# Shaping a minibinder against a BLUF domain-containing protein

The starting design is a 94-residue minibinder that rests two helices against a largely helical face of its target, a BLUF domain-containing protein from Nioella sp. All structures and binding effects described here come from computation, and none has been measured at the bench.

Target sequence: MTAGSCPVVYQVLYASRTNPALPRTVDLDILHTAWERNNTMALTGFLMRIGERYFQLLEGPPEAVGEVMASIRADDRHSDVQVLSEGEADQRRFSKWLMAYEDASDDDEGRMLQGWPIAEGAAETIVGLMQKHARGRAPSDMLRKPMT

Starting design: SFLVDSLKDFLKIAKKILKNPKDLSKEEKKAFKKKGKKAVDKMLDELFSFEEYKNYTEEEKKKIKELGKKAFEVYNFPKDGSEEELKDLLKEIN

Co-folded model of the target and the binder:
């Protein structure tokens, strides 16, 4: 039995408030930064916008997740970062995406998530909505991970 | 092809972000175009680093990047004839 056959995956789900001083086109800057960073650090994830809120699942090596979460908390393109769930997992949820993106403001579930503060126990609903949107898309080659 | 599928996905994401371009100033639209084309280049460089694409020549990579940036503009800021132009661009990449 090789001890290294299943790399450790750490996952963080967080919510935050958009910056009202910035146009929504800032989301492209956020994604561009996330794609460069995530490829370098072996991270994957899903960024979801609902009204004036972001929800993000970020996953990968624990040290990388921790480092990126520190940068996320310092990023002035959003505020009020609230970790909703975190921990080790057996496998990635969005392994084919350096960072997937969806605006779910018009979904019935999305509308229910626009209130602040986020209700306790909302993490499962948020991840489920991310997965619902991910199921409707073919994976892209840019999201494949090096085997090494 | 995986390159075309990846590019299409990025173009769609960018369009979701752009949503109501009439809410943007001329300067904001110009900045969005510049940032989006830069992101296309970076996305394609990441794809070219995968084993399946390491044998592409620099000339092939450069051409695919030029086509991808043009596809970004045509898709997100369409004019008359853009639908056909986009199809031709994606076919040439494929």
């Amino acid at each position: 039995m090789t001890a290294g056959s299943c790399p450790v995956v750490y996952q963080v789900l967080y919510a935050s408030r958009t910056n009202p001083a910035l146009p929504r086109t800032v989301d492209l800057d956020i994604l561009h930064t996330a794609w460069e960073r995530n490829n370098t650090m072996a991270l994957t994830g899903f960024l979801m916008r609902i009204g004036e809120r972001y929800f993000q699942l970020l996953e990968g090596p624990p040290e990388a997740v921790g480092e990126v979460m520190a940068s996320i908390r310092a990023d002035d393109r959003h505020s009020d970062v609230q970790v909703l769930s975190e921990g080790e997992a057996d496998q990635r949820r969005f392994s084919k995406w350096l960072m997937a993106y969806e605006d779910a403001s018009d979904d019935d579930e999305g509308r229910m998530l626009q209130g602040w503060p986020i209700a306790e126990g909302a993490a499962e609903t948020i991840v489920g909505l991310m997965q619902k949107h991910a199921r409707g898309r073919a994976p892209s080659d840019m999201l494949r991970k090096p085997m090494t | 092809s995986f390159l075309v599928d990846s590019l299409k996905d990025f173009l769609k994401i960018a369009k979701k972000i752009l949503k109501n371009p009439k809410d943007l100033s001329k300067e904001e639209k110009k900045a969005f175009k510049k940032k989006g084309k830069k992101a296309v280049d970076k996305m394609l460089d990441e794809l070219f680093s995968f084993e399946e694409y390491k044998n592409y020549t620099e000339e092939e990579k450069k051409k695919i990047k030029e086509l991808g940036k043009k596809a970004f503009e045509v898709y997100n800021f369409p004019k008359d004839g853009s639908e056909e132009e986009l199809k031709d661009l994606l076919k040439e990449i494929n």

On the binder's first helix, Phe10, Ile13 and Ile17 cover a hydrophobic patch that includes the target's Leu28, Trp35 and Tyr101. The second helix follows a more polar strip of the target, from Thr25 through Asp29 and His32 to Asn39. Every substitution below is in the binder, and each candidate is built on and compared with the best design so far.

## 1. Lys35Phe and Phe50Leu

Lys35, in the second helix, forms a salt bridge with target Asp29, while the loop residue Phe50 has no lasting contact. Replacing both is predicted to impair binding severely, and the candidate cannot be placed reliably on the target. Losing the charge pair is a plausible cause, although the substitutions are not tested separately.

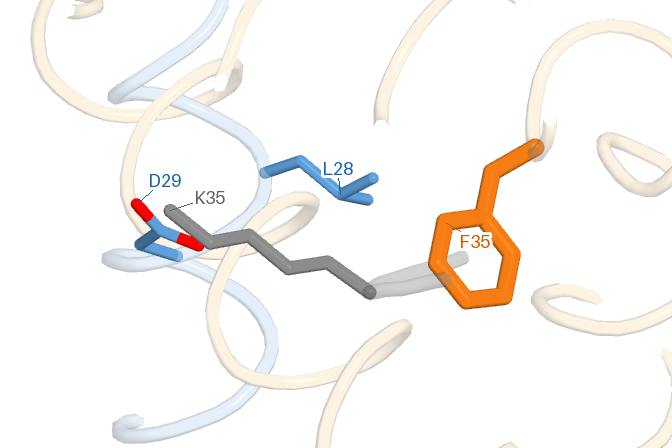
Lys35Phe overlaid on the earlier pose, with the old side chain gray, the new one orange, and target Leu28 and Asp29 blue. In every panel, a dashed line is a polar contact in that particular model; a bond that most other predictions lack is treated as absent in the text.

## 2. Lys35Arg

This substitution keeps a positive charge opposite target Asp29. It is predicted to improve binding and is carried forward. Arginine preserves the salt bridge and also lies against target Thr25, Val26 and Leu28, so its longer side chain and flat guanidinium group probably add useful packing.

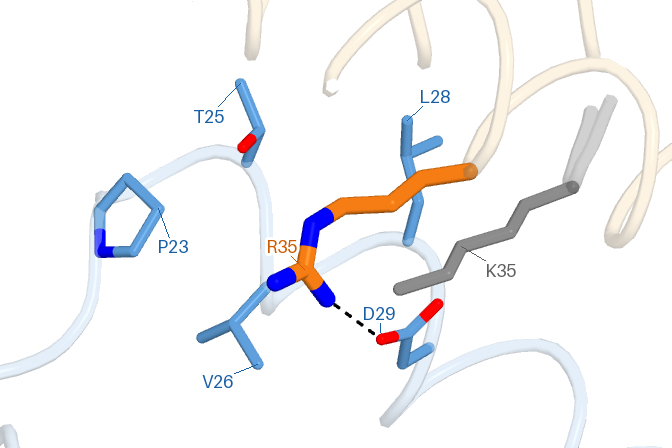
Lys35Arg beside target Thr25, Val26, Leu28 and Asp29.

## 3. Arg35Tyr and Glu46Tyr

Tyrosines replace Arg35, the partner of target Asp29, and Glu46, which sits farther along the second helix, touching target Glu36 and hydrogen-bonding to Asn39. The pair is computed to be strongly unfavorable. No dependable binding geometry emerges, and either substitution could contribute.

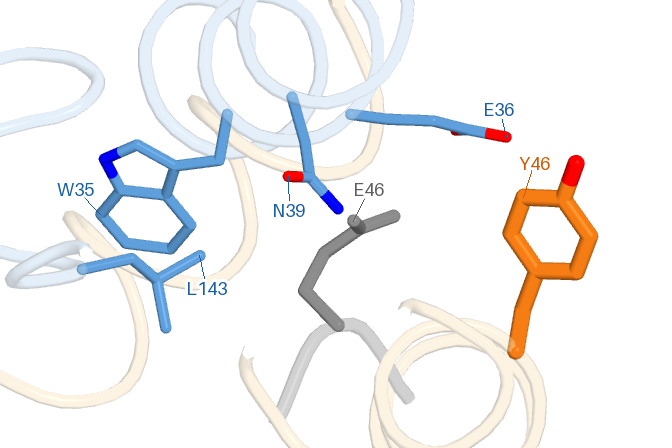
Glu46Tyr overlaid on the earlier pose near target Trp35, Glu36 and Asn39.

## 4. Arg35Leu

Leucine offers a hydrophobic side chain where Arg35 meets target Val26, Leu28 and Asp29. The change is predicted to be very damaging, leaving the binder's placement uncertain. Nonpolar surface alone apparently cannot replace arginine's charge and reach.

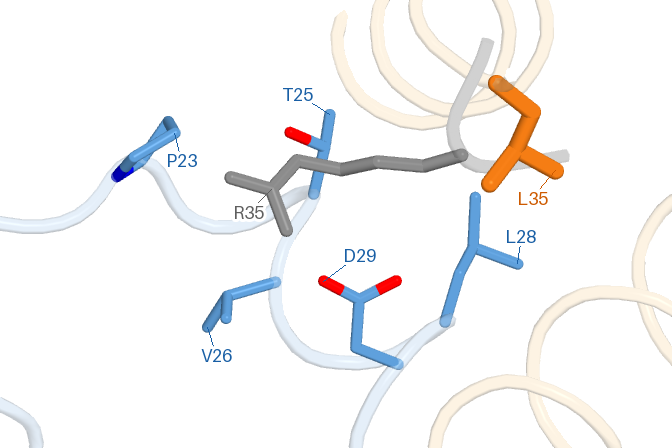
Arg35Leu overlaid on the earlier pose beside target Thr25, Val26, Leu28 and Asp29.

## 5. Phe2Glu and Gly36Phe

Phe2, in the first helix, leans on target Arg144, and Gly36, in the second, only grazes target Leu28. Together the substitutions are predicted to impair binding greatly. Glu2 finds no stable partner, and although Phe36 reaches target Leu28, the binder shifts and loses contacts with target Ser140 and His32. A ring may crowd the space glycine leaves, but the loss of Phe2 could also matter.

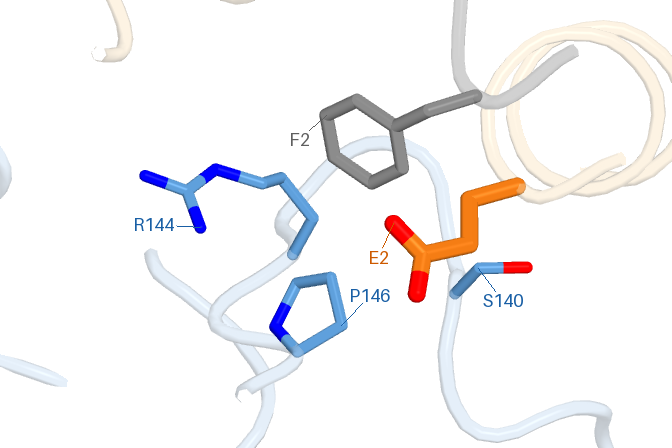
Phe2Glu with target Ser140, Arg144 and Pro146.

## 6. Arg35Tyr

Tyrosine now replaces Arg35 alone, removing the charge that faces target Asp29. The result is computed to be highly unfavorable, with no trustworthy pose. This substitution is therefore enough to produce a setback like that of candidate 3, presumably because a neutral ring cannot form the salt bridge.

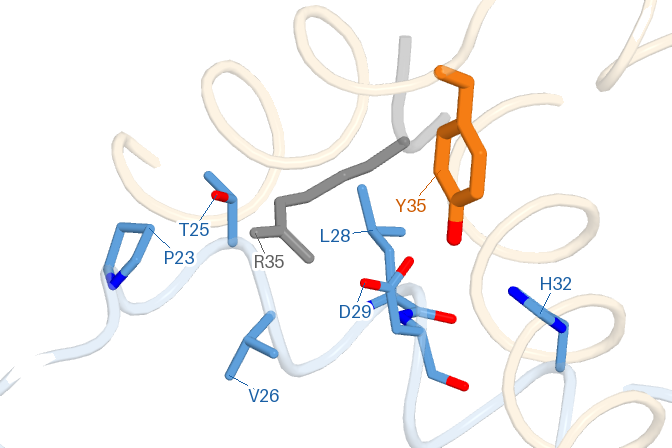
Arg35Tyr overlaid on the earlier pose near target Thr25, Leu28, Asp29 and His32.

## 7. Glu46Asp

Aspartate shortens the side chain that touches target Glu36 and hydrogen-bonds to Asn39. This is predicted to impair binding. Both contacts disappear, and binder Lys38 and Ala39 leave target His32. Asp46 seems to keep the drawback of a negative charge near target Glu36 without the reach to compensate.

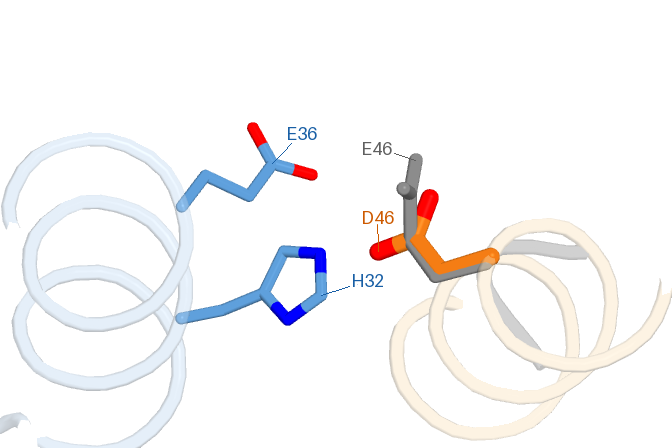
Glu46Asp near target His32 and Glu36, with the old binder overlaid on the new pose.

## 8. Lys19Glu

Lys19, in the loop between the helices, forms a salt bridge with target Asp103 but also lies against the like-charged target Arg24. Reversing its charge is predicted to be severely damaging, and the complex has no well-defined arrangement. Attraction to Asp103 may matter more than repulsion from Arg24.

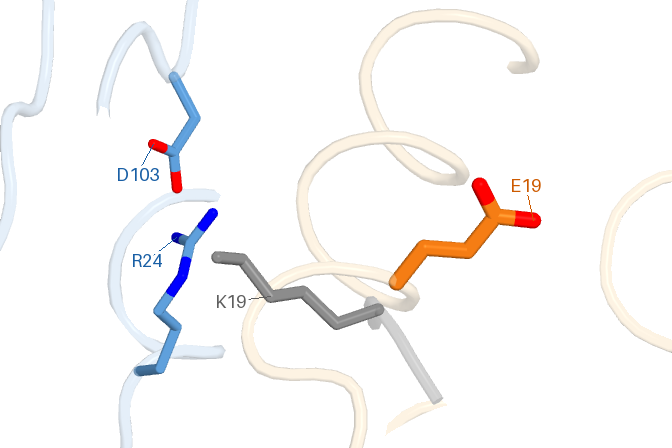
Lys19Glu with target Arg24 and Asp103.

## 9. Ser6Arg

Ser6, on the first helix, has no consistent target contact at this stage. Arginine here is computed to be unfavorable. It hydrogen-bonds to the backbone of target Met142 and touches Leu143, but binder Arg35 loses its packing against target Thr25, Val26 and Leu28. The new contacts may come at the expense of more valuable ones.

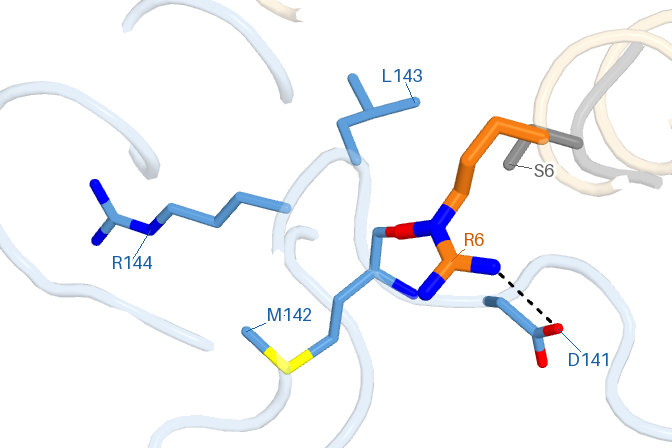
Ser6Arg beside target Asp141, Met142, Leu143 and Arg144.

## 10. Ala31Asp and Ser49Thr

Toward opposite ends of the second helix, Ala31 has no regular partner and Ser49 just brushes target Asn39. The combination is predicted to be advantageous, and both substitutions join Arg35 in the best design so far. Asp31 hydrogen-bonds to target Thr25 and Thr49 to target Asn39. These bonds may steady the helix against the target, though neither can be credited alone.

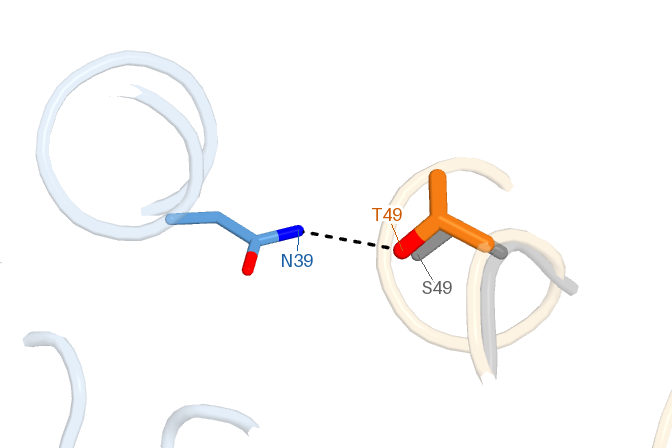
Ser49Thr next to target Asn39.

## 11. Glu46Tyr

Glu46 now touches target Trp35 and Glu36 while hydrogen-bonding to Asn39. Tyrosine in its place is predicted to impair binding. The ring rests only on Asn39, which loses its hydrogen bond to binder Thr49. Removing the repulsion from target Glu36 apparently does not repay these losses.

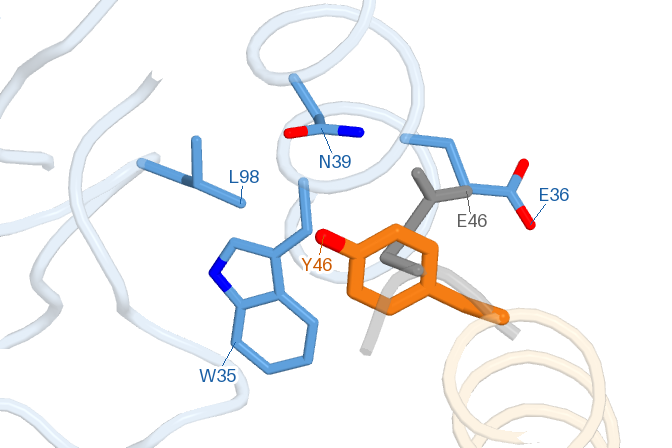
Glu46Tyr among target Trp35, Glu36, Asn39 and Leu98.

## 12. Lys42Ile

Lys42, on the second helix, lies against target His32. Isoleucine is predicted to be tolerated, with essentially no change, and is not carried forward. It retains the His32 contact and adds one with target Glu36, suggesting that this position does not depend on a positive charge.

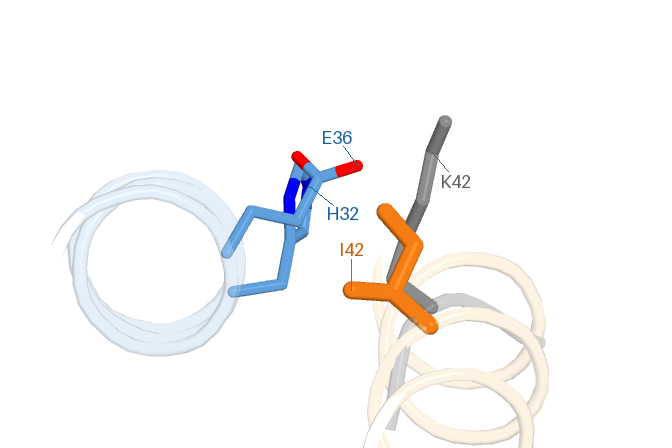
Lys42Ile beside target His32 and Glu36.

## 13. Lys16Pro and Arg35Phe

Both original residues form salt bridges, Lys16 with target Glu102 and Arg35 with target Asp29. This candidate is computed to be very unfavorable, and its position on the target is unresolved. Proline may also distort the first helix, but its effect cannot be separated from the loss of arginine.

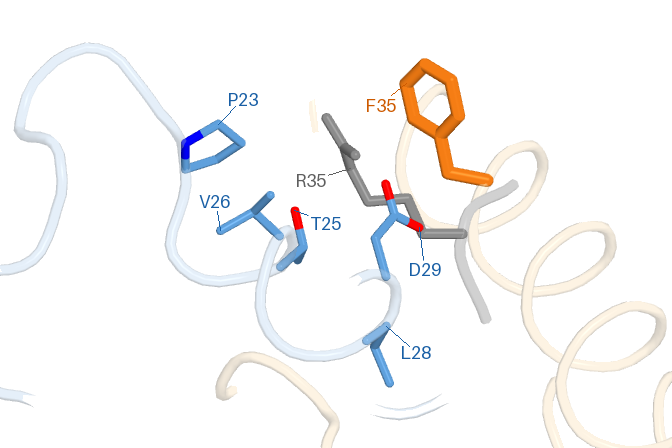
Arg35Phe overlaid on the earlier pose near target Thr25, Val26, Leu28 and Asp29.

## 14. Ile17Val and Glu46Tyr

Ile17 nestles among target Asp27, Leu28 and Tyr101, with a backbone hydrogen bond to Arg24, while Glu46 meets target Trp35, Glu36 and Asn39. Changing both is predicted to be damaging. Valine keeps isoleucine's partners, and Tyr46 hydrogen-bonds to target Asn39, but binder Thr49 again loses its bond there. The resemblance to candidate 11 suggests that tyrosine could explain the result, leaving valine's effect unknown.

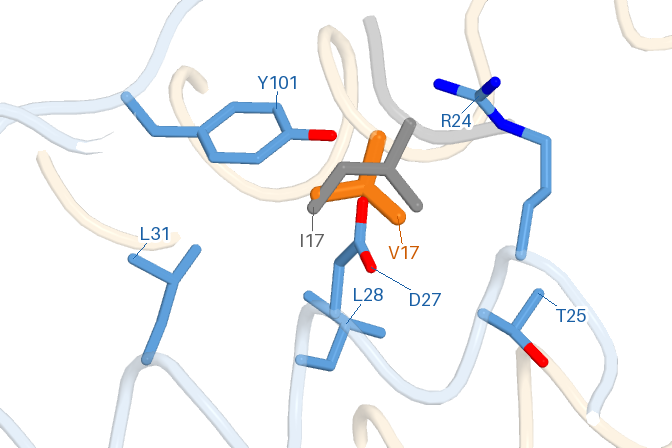
Ile17Val with target Arg24, Asp27, Leu28 and Tyr101.

## 15. Arg35Glu

Glutamate reverses the charge of the residue paired with target Asp29. It is predicted to impair binding sharply. Glu35 makes no persistent contact, probably because Asp29 repels it, and binder Lys38 and Met43 also lose packing along the same helix.

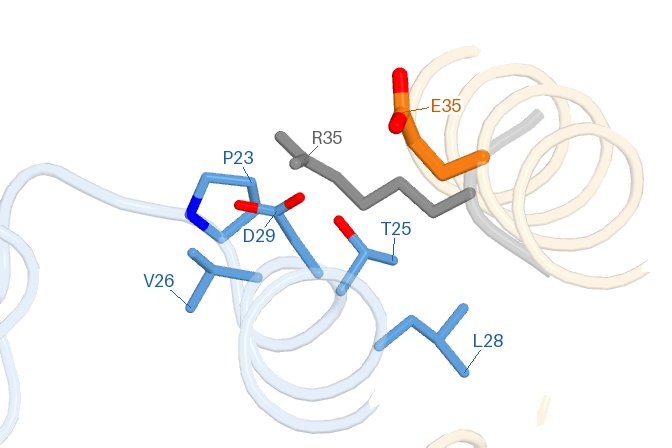
Arg35Glu near target Thr25, Val26, Leu28 and Asp29.

## 16. Glu46Trp

Tryptophan brings a large, uncharged ring system to the spot where Glu46 meets target Trp35, Glu36 and Asn39. The substitution is computed to be favorable and is kept. Trp46 lies against all of these and extends to target His32. Elsewhere, binder Ile13 gains contact with target Trp35 and Ala14 with target Leu28, although Asp31 loses its hydrogen bond. The indole probably helps by covering a surface that tyrosine does not span, since both remove the negative charge.

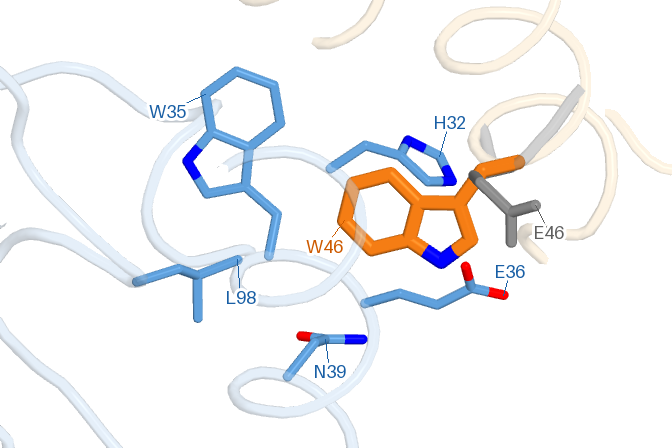
Glu46Trp among target His32, Trp35, Glu36 and Asn39, with the old binder overlaid on the new pose.

## The resulting design and what the target favors

Candidate 16 is the best design overall, carrying Ala31Asp, Lys35Arg, Glu46Trp and Ser49Thr. Its interface is modelled with confidence, and it is predicted to bind far better than the starting design.

Final design: SFLVDSLKDFLKIAKKILKNPKDLSKEEKKDFKKRGKKAVDKMLDWLFTFEEYKNYTEEEKKKIKELGKKAFEVYNFPKDGSEEELKDLLKEIN

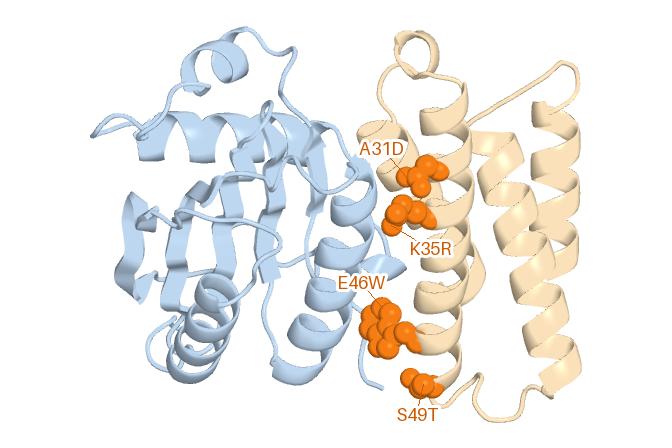
The whole final complex, with the target pale blue, the binder pale orange, and side chains that differ from the start as orange spheres.

The predictions favor a binder that covers target Leu28, Trp35 and Tyr101 with hydrophobic side chains, here Phe10, Ile13 and Ile17, although none of these is varied alone. Beside them, binder Lys16 and Lys19 pair with target Glu102 and Asp103, and position 19 is best kept positive.

On the second helix, the predictions favor arginine at position 35, where every candidate with a neutral or acidic residue fares much worse. The salt bridge may be only part of the reason, since the final model shows Arg35 against target Pro23 and Thr25 without a steady bridge to Asp29. Position 46 favors tryptophan over glutamate, and glutamate over tyrosine or aspartate. Asp31 and Thr49 are favored as a pair, and position 42 accepts isoleucine.

The predictions argue against arginine at position 6 and against combining Phe2Glu with Gly36Phe. In both cases the binder gains a local contact while giving up established ones elsewhere.